Point mutations in a minibinder against a bacterial response regulator

The target was a bacterial response regulator with the sequence: MKRILVVDDESQIRTMLTQMLELEGYTVHTAEDGAEGLSLVGRYAFDLVVTDMIMPVKDGLKFIMELVRDYPDLKILAISGGGAIKAERYLTMAGYLGDIATLEKPFRRDAFLALVRKQLGIE

The starting minibinder had the sequence: SWEERDRGFIKHFVESLLDIFEEEGIPVDKERLRNARQSKEMSAFLKDNQKEIEEFMRENPGSEATDELEILFDINDFMLVLMAREAAKQQ

Computed backbone of the complex, before any changes:
């Protein structure tokens, strides 16, 4: 059983991603921000963290950097908003530090789930 | 390799800094920055231009550009920590 953390400050997005992942059979935990996310990562062993980088970009990137520092084997899928070219640049640089995949909004359900499977080493 | 990883990282870091410095008109040696290829060259550049960069950030607290510079420097600092850890393992 794979355990996934979803970090996003928008409740509709958290609910949507959670429903998609639970239908695939994953155990899903949610957090509203990086501080809550770090607390959960310290209590549970997650296989993947799905996080929204854009709100706010500084806090999202700080969260990712802390994950890479303290949990070097943790897989990360970073979601960026359309038109956030600077956020994507920062994610590219962070990718030299850890195992980070990126997905740009708007995205299709099948593209999201395929990337999740890839990060989890499924298929 | 760490050398290839460093070179790739520095390329993106240079591009990001140049965009900010050119857009904001920060008075640094942009040609030297454009030619940096390794973390050592980047560290030397940042040290030599520290006053100009810090003055901009102090004069523009909370600006988008200042926030971006803080992000970029945090990423660079972490990369330097990783490189130092790898160097220590070879002792």
């Amino acid at each position: 059983m794979k355990r996934i953390l979803v970090v996003d400050d928008e409740s509709q997005i958290r609910t949507m991603l959670t429903q998609m992942l639970e239908l695939e059979g994953y155990t899903v935990h949610t957090a509203e921000d990086g501080a809550e996310g770090l607390s959960l990562v310290g209590r549970y062993a997650f296989d993947l963290v799905v996080t929204d980088m854009i709100m706010p970009v500084k806090d999202g990137l700080k969260f990712i950097m802390e994950l890479v520092r303290d949990y070097p084997d943790l897989k990360i899928l970073a979601i960026s908003g359309g038109g956030a070219i600077k956020a994507e640049r920062y994610l590219t640089m962070a990718g030299y530090l850890g195992d980070i995949a990126t997905l740009e909004k708007p995205f299709r359900r099948d593209a999201f789930l395929a990337l999740v499977r890839k990060q989890l080493g499924i298929e | 390799s760490w050398e290839e990883r460093d070179r790739g990282f520095i390329k993106h870091f240079v591009e990001s800094l140049l965009d900010i410095f050119e857009e904001e008109g920060i008075p640094v040696d942009k040609e030297r920055l454009r030619n940096a290829r390794q973390s050592k060259e980047m560290s030397a550049f940042l040290k030599d231009n520290q006053k100009e960069i810090e003055e901009f950030m102090r004069e523009n607290p909370g600006s988008e550009a200042t926030d971006e510079l803080e992000i970029l420097f945090d990423i660079n600092d972490f990369m330097l920590v990783l490189m130092a850890r790898e160097a220590a393992k070879q002792q």

The structures and binding effects described here all came from prediction, and none was measured.

Design 1 introduced F78L into helix 4 of the starting binder and was predicted to strengthen binding. F78 had rested against target residues M65, V68, R69 and L97, and leucine reached the same group, while binder F9 gained a contact with target L97. Since the partners of position 78 did not change, the smaller aliphatic side chain may simply have fitted this largely nonpolar patch more comfortably than a rigid ring. This design became the template, the best sequence so far and the one on which further mutations were made.

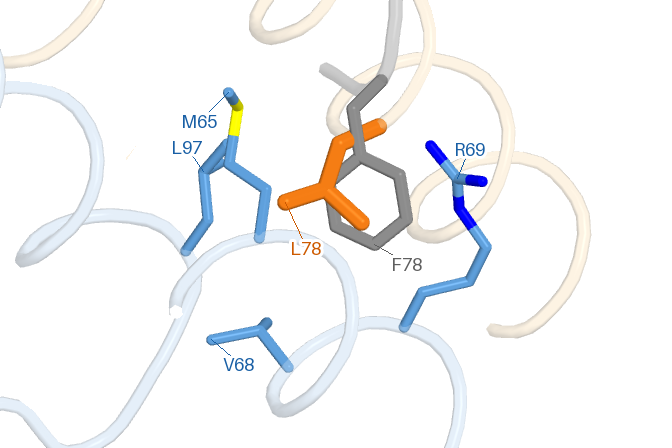
F78L with target M65, V68, R69 and L97, showing the old side chain in gray, the new one in orange and the target residues in blue. In every panel, a dashed line is a polar contact in that particular model; a bond that most other predictions lack is treated as absent in the text.

Design 2 added D74W, also in helix 4, and was expected to be a far weaker binder than the template. D74 had lain against target M65, whereas the tryptophan met target I85, R89, Y90 and M93, with the binder docked in a different way. The original arrangement probably had no room for an indole at this position, and the mutation was dropped.

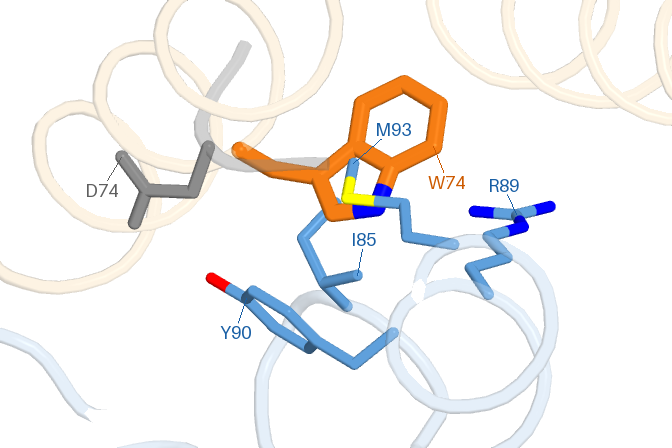
D74W with target I85, R89, Y90 and M93, with the old binder superimposed on the new pose.

In design 3, the helix 4 mutation E64D was computed to be highly unfavorable. E64 had formed a salt bridge with target K86, and the variant could not be placed on the target with confidence. Aspartate keeps the charge but is one methylene shorter, so it may have fallen short of the lysine, although that alone hardly explained so large an effect. The template kept E64.

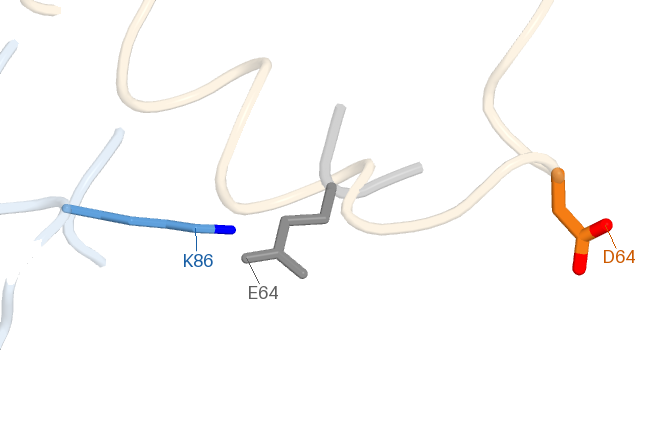
E64D near target K86, with the variant overlaid on the template's pose.

Design 4 carried I71S in helix 4, which was predicted to weaken binding. In the template, I71 sat among target K58, L61 and Y90; serine only grazed K58 and L61 and no longer reached Y90. A small polar residue presumably left unfilled a space lined by a leucine, an aromatic ring and the hydrocarbon stem of a lysine. Isoleucine was retained.

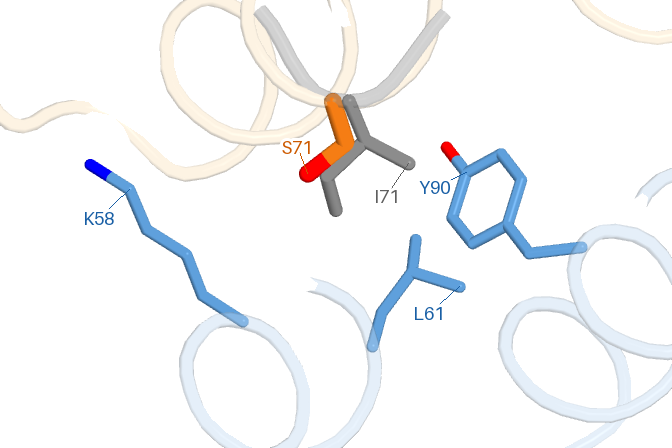
I71S with target K58, L61 and Y90.

Design 5 combined two helix 4 mutations, E68I/R85D, and was expected to be a weaker binder. E68 had lain against target K86 and Y90, forming a salt bridge with the former and a hydrogen bond with the latter, while I68 made only nonpolar contact with target K58 and Y90. R85 had donated a hydrogen bond to the backbone of target R69, but D85 found no lasting partner. Elsewhere, binder F9 and I71 parted from target L97 and Y90, respectively, and binder E70 lost its salt bridge to target K58. Both mutations removed polar interactions, so either could have contributed, and neither was kept.

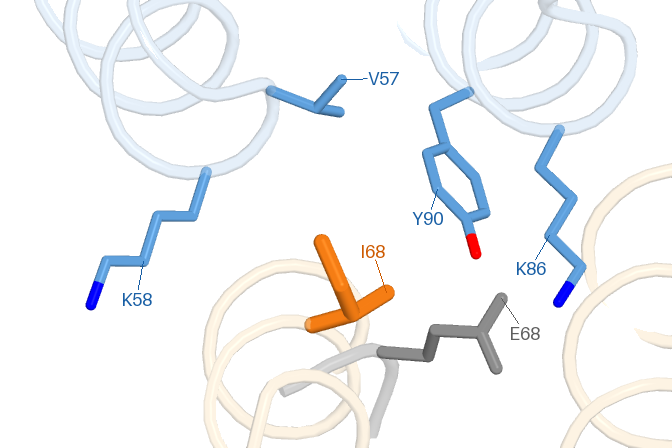
E68I with target V57, K58, K86 and Y90.

Design 6 paired mutations in helices 1 and 4, S16D/L72A, and binding was predicted to weaken sharply. S16 had been hydrogen-bonded to target R89, and L72 had covered target Y90 and M93. No reliable docking emerged for the variant. Trimming leucine to alanine plausibly removed important hydrophobic surface, but its effect could not be separated from that of the new charge at position 16. The pair was discarded.

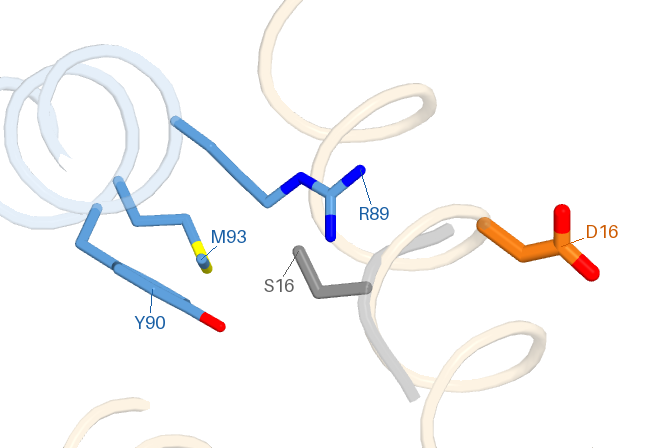
S16D with target R89, Y90 and M93, with the variant overlaid on the template's pose.

L82W, in helix 4 of design 7, was computed to be roughly neutral. Tryptophan contacted target L97 just as leucine had, and its larger surface picked up no further partner. The position appeared to tolerate bulk without profiting from it, and the template was left as it was.

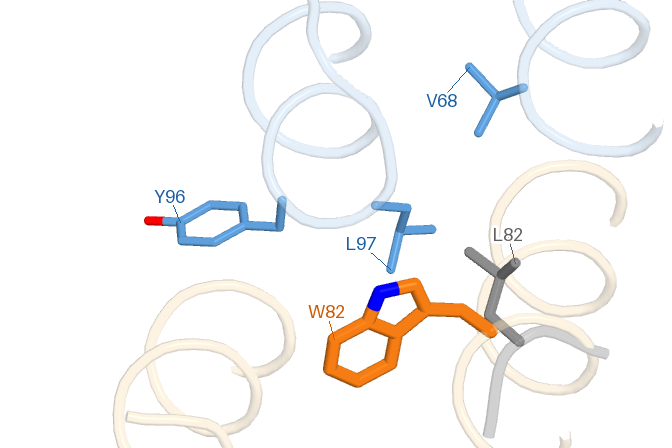
L82W with target V68, Y96 and L97.

Design 8 carried E68L alone, which was computed to be unfavorable. Leucine still touched target Y90 but could supply neither the hydrogen bond to it nor the salt bridge to target K86. Binder E64 also lost its bridge to K86, and binder F9 and H12 drew away from target L97 and Y96, respectively. New contacts from binder H12 and E15 to target R89, including a salt bridge from E15, evidently did not compensate. Together with design 5, this suggested that a carboxylate suited position 68 better than a hydrophobic group, and E68 stayed.

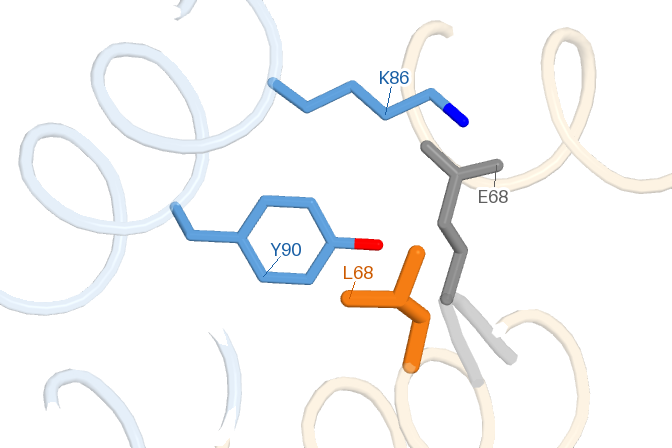
E68L with target K86 and Y90.

With F13E in helix 1, design 9 was expected to be a much weaker binder. F13 had leaned on target M93, and the glutamate variant had no dependable binding geometry. A charge beside a methionine would be costly to bury, and the ring may also have supported the binder's own fold. The mutation was not carried forward.

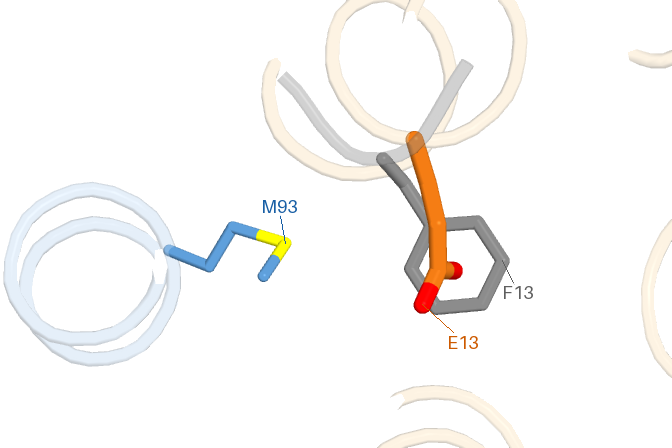
F13E with target M93.

Design 10 placed S16H in helix 1 and left predicted binding about the same. The serine's hydrogen bond to target R89 gave way to histidine contacts with target R89, Y90 and M93, including a hydrogen bond to Y90. Binder R5 also gained a hydrogen bond to the backbone of target L97. The wider set of contacts brought no clear advantage, perhaps because burying a polar ring offset it, and S16 remained in the template.

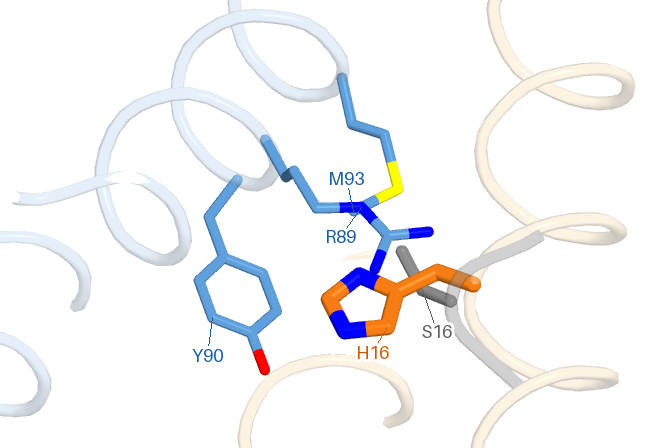
S16H with target R89, Y90 and M93.

In design 11, I75L in helix 4 was computed to be favorable. Leucine preserved the contacts of isoleucine with target M65, Y90 and M93 and additionally reached A94, while binder R5 acquired a hydrogen bond to the backbone of target L97. The two side chains are the same size, but leucine branches farther from the backbone and is generally more at home in a helix, so it may have settled deeper between the target's helices. The R5 bond had also appeared in design 10 without benefit, which made it the less likely explanation. The template now carried F78L/I75L.

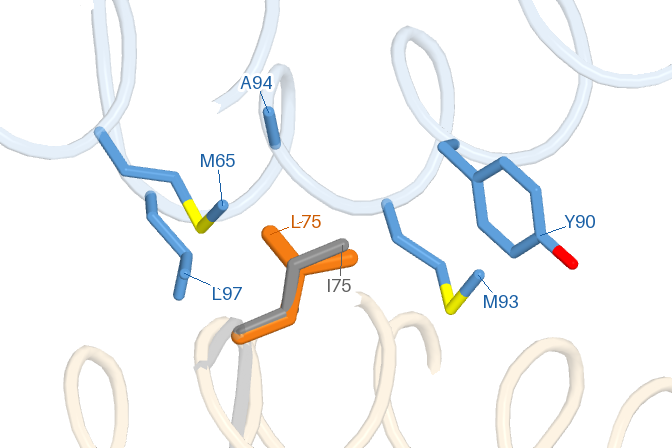
I75L with target M65, Y90, M93, A94 and L97.

Design 12 added H12Q to helix 1 of this template and was expected to bind about equally well. Histidine had touched target T92, M93 and Y96, whereas glutamine touched only M93, and binder R5 lost its hydrogen bonds to the backbone of target Y96 and L97. These interactions therefore seemed to contribute little on balance. The mutation was not adopted.

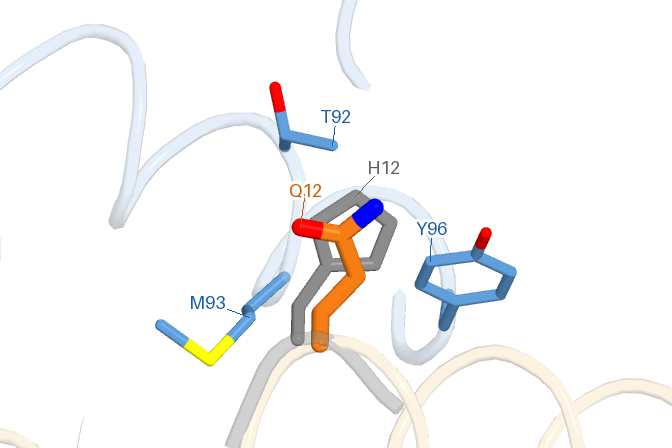
H12Q with target T92, M93 and Y96.

F9V, a turn away in helix 1, was predicted to weaken binding in design 13. The phenyl ring had spanned target M93, Y96 and L97. Valine kept Y96 and L97 but did not extend to M93, and the hydrogen bond from binder R5 to the backbone of target L97 disappeared. The short, branched side chain was probably too small to cover this patch, and F9 was retained.

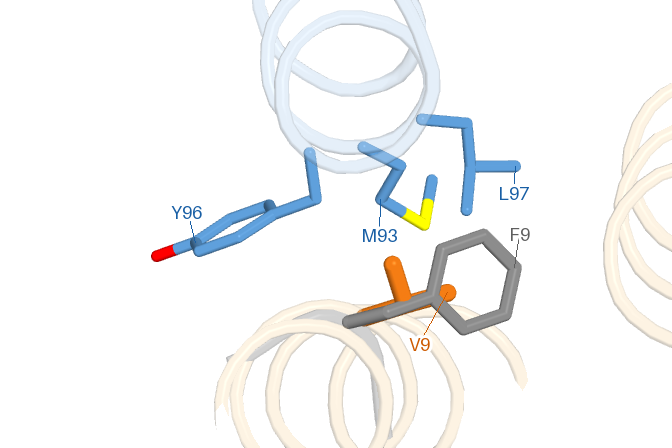
F9V with target M93, Y96 and L97.

Design 14 altered helices 1 and 4 with R5V/E64R, and the pair was computed to make little difference. V5 lay against target Y96 in place of the arginine's hydrogen bonds to the backbone of Y96 and L97. E64 had no persistent target contact in this template, and R64 merely brushed target A84 and I85. Tolerance of a charge reversal here cautioned against reading design 3 as a simple need for the salt bridge to target K86, although the templates differed and the two mutations could have offset each other. Neither was kept.

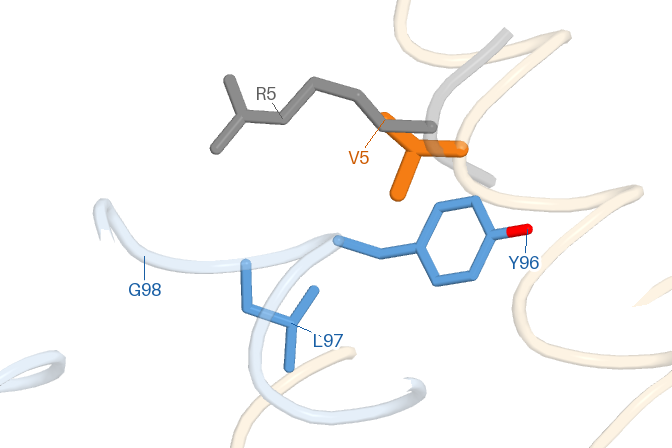
R5V with target Y96, L97 and G98.

Design 15 carried E70W in helix 4, with no appreciable change in predicted binding. The salt bridge from E70 to target K58 was lost, and tryptophan formed no consistent contact in its place. The ion pair was probably exposed to solvent, where such interactions tend to be worth little. The template was unchanged.

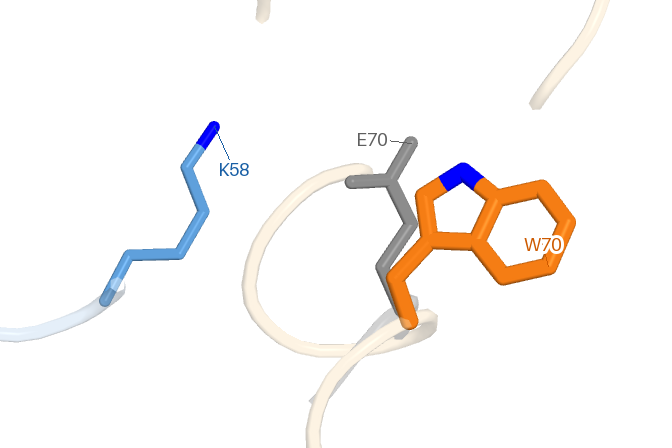
E70W with target K58.

In design 16, D19Y/D74Y, in helices 1 and 4, was predicted to weaken binding greatly. D19 had formed a salt bridge with target R89 and D74 had adjoined target M65, but no trustworthy complex was obtained with the two tyrosines. As in design 2, a large aromatic residue at position 74 may have crowded the interface, though loss of the D19 charge could also have been responsible. Both aspartates stayed.

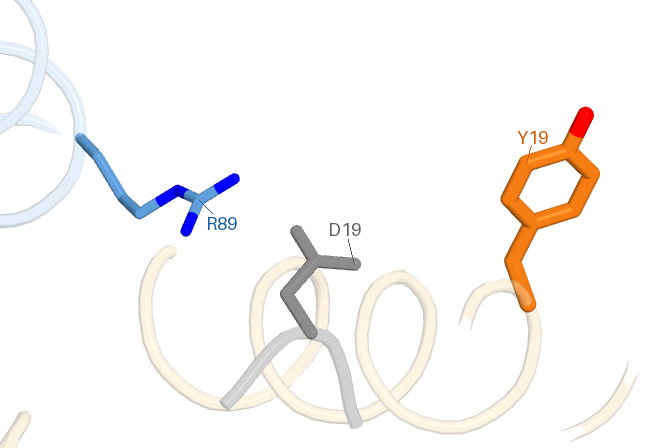
D19Y near target R89, with the variant overlaid on the template's pose.

Design 17 carried H12V/M79K, again in helices 1 and 4, and was expected to be a stronger binder. V12 kept the histidine's contact with target M93, gave up T92 and Y96, and reached R89. K79 lay against target L97 as methionine had, presumably through its aliphatic stem with the charge left in solvent. A compact nonpolar residue may have suited position 12, but the contacts did not clearly account for the gain, and neither mutation was examined alone. Both entered the template.

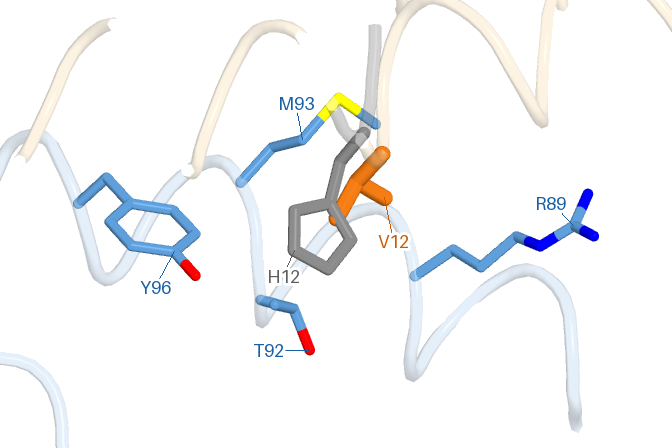
H12V with target R89, T92, M93 and Y96.

Design 18 added F9Y to helix 1, a mutation computed to be unfavorable. Tyrosine met the same target residues as phenylalanine, namely M93, Y96 and L97. However, binder R5 lost its hydrogen bond to the backbone of target L97, and binder L75 lost contact with target Y90. The added hydroxyl may have been awkward to accommodate in nonpolar surroundings and shifted the neighboring packing. The template kept F9.

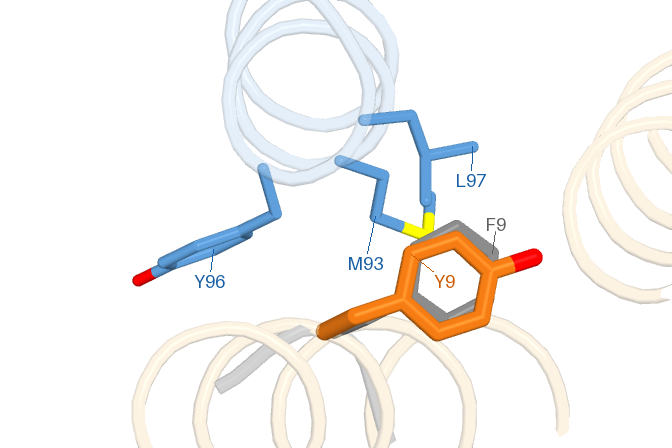
F9Y with target M93, Y96 and L97.

The best design overall was design 17, which differed from the start by H12V/I75L/F78L/M79K. It was expected to be a far stronger binder than the starting sequence, and its interface was modelled with confidence. Its sequence was: SWEERDRGFIKVFVESLLDIFEEEGIPVDKERLRNARQSKEMSAFLKDNQKEIEEFMRENPGSEATDELEILFDLNDLKLVLMAREAAKQQ

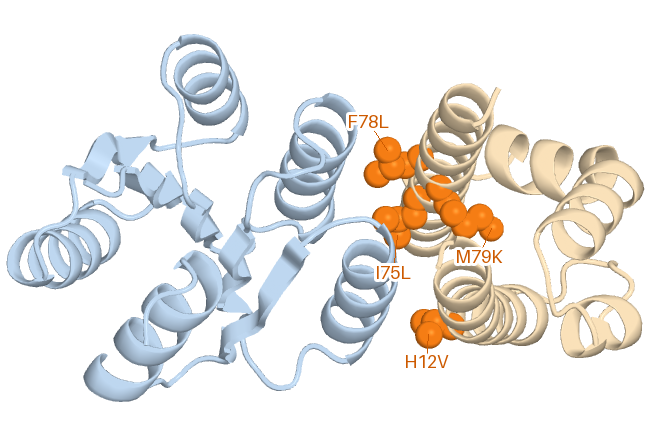
The whole final complex, with the target in pale blue, the binder in pale orange and the side chains that differ from the start as orange spheres.

Taken together, the predictions favored a binder whose helices 1 and 4 covered the target's nonpolar surface at L61, M65, V68, Y90, M93, A94, Y96 and L97 with closely fitting hydrophobic side chains. On the binder, leucine was preferred to isoleucine at position 75 and to phenylalanine at 78. Phenylalanine was preferred to both valine and tyrosine at 9 and to glutamate at 13, and isoleucine to serine at 71. Leucine at 72, valine at 12 and lysine at 79 were also part of the favored interface, though the evidence for each came from paired mutations. Around this core, acidic binder residues faced target K58, K86 and R89, and the best supported was glutamate at 68, beside target K86 and Y90.

The predictions argued against shrinking the core side chains or making them polar, against hydrophobic replacements for binder E68, and against large aromatic residues at position 74. Aspartate at 64 was also strongly disfavored, for reasons that remained unclear. Larger side chains at binder positions 16, 70 and 82 were tolerated but brought no computed gain, so the predictions favored a good fit in the hydrophobic core over added bulk around it.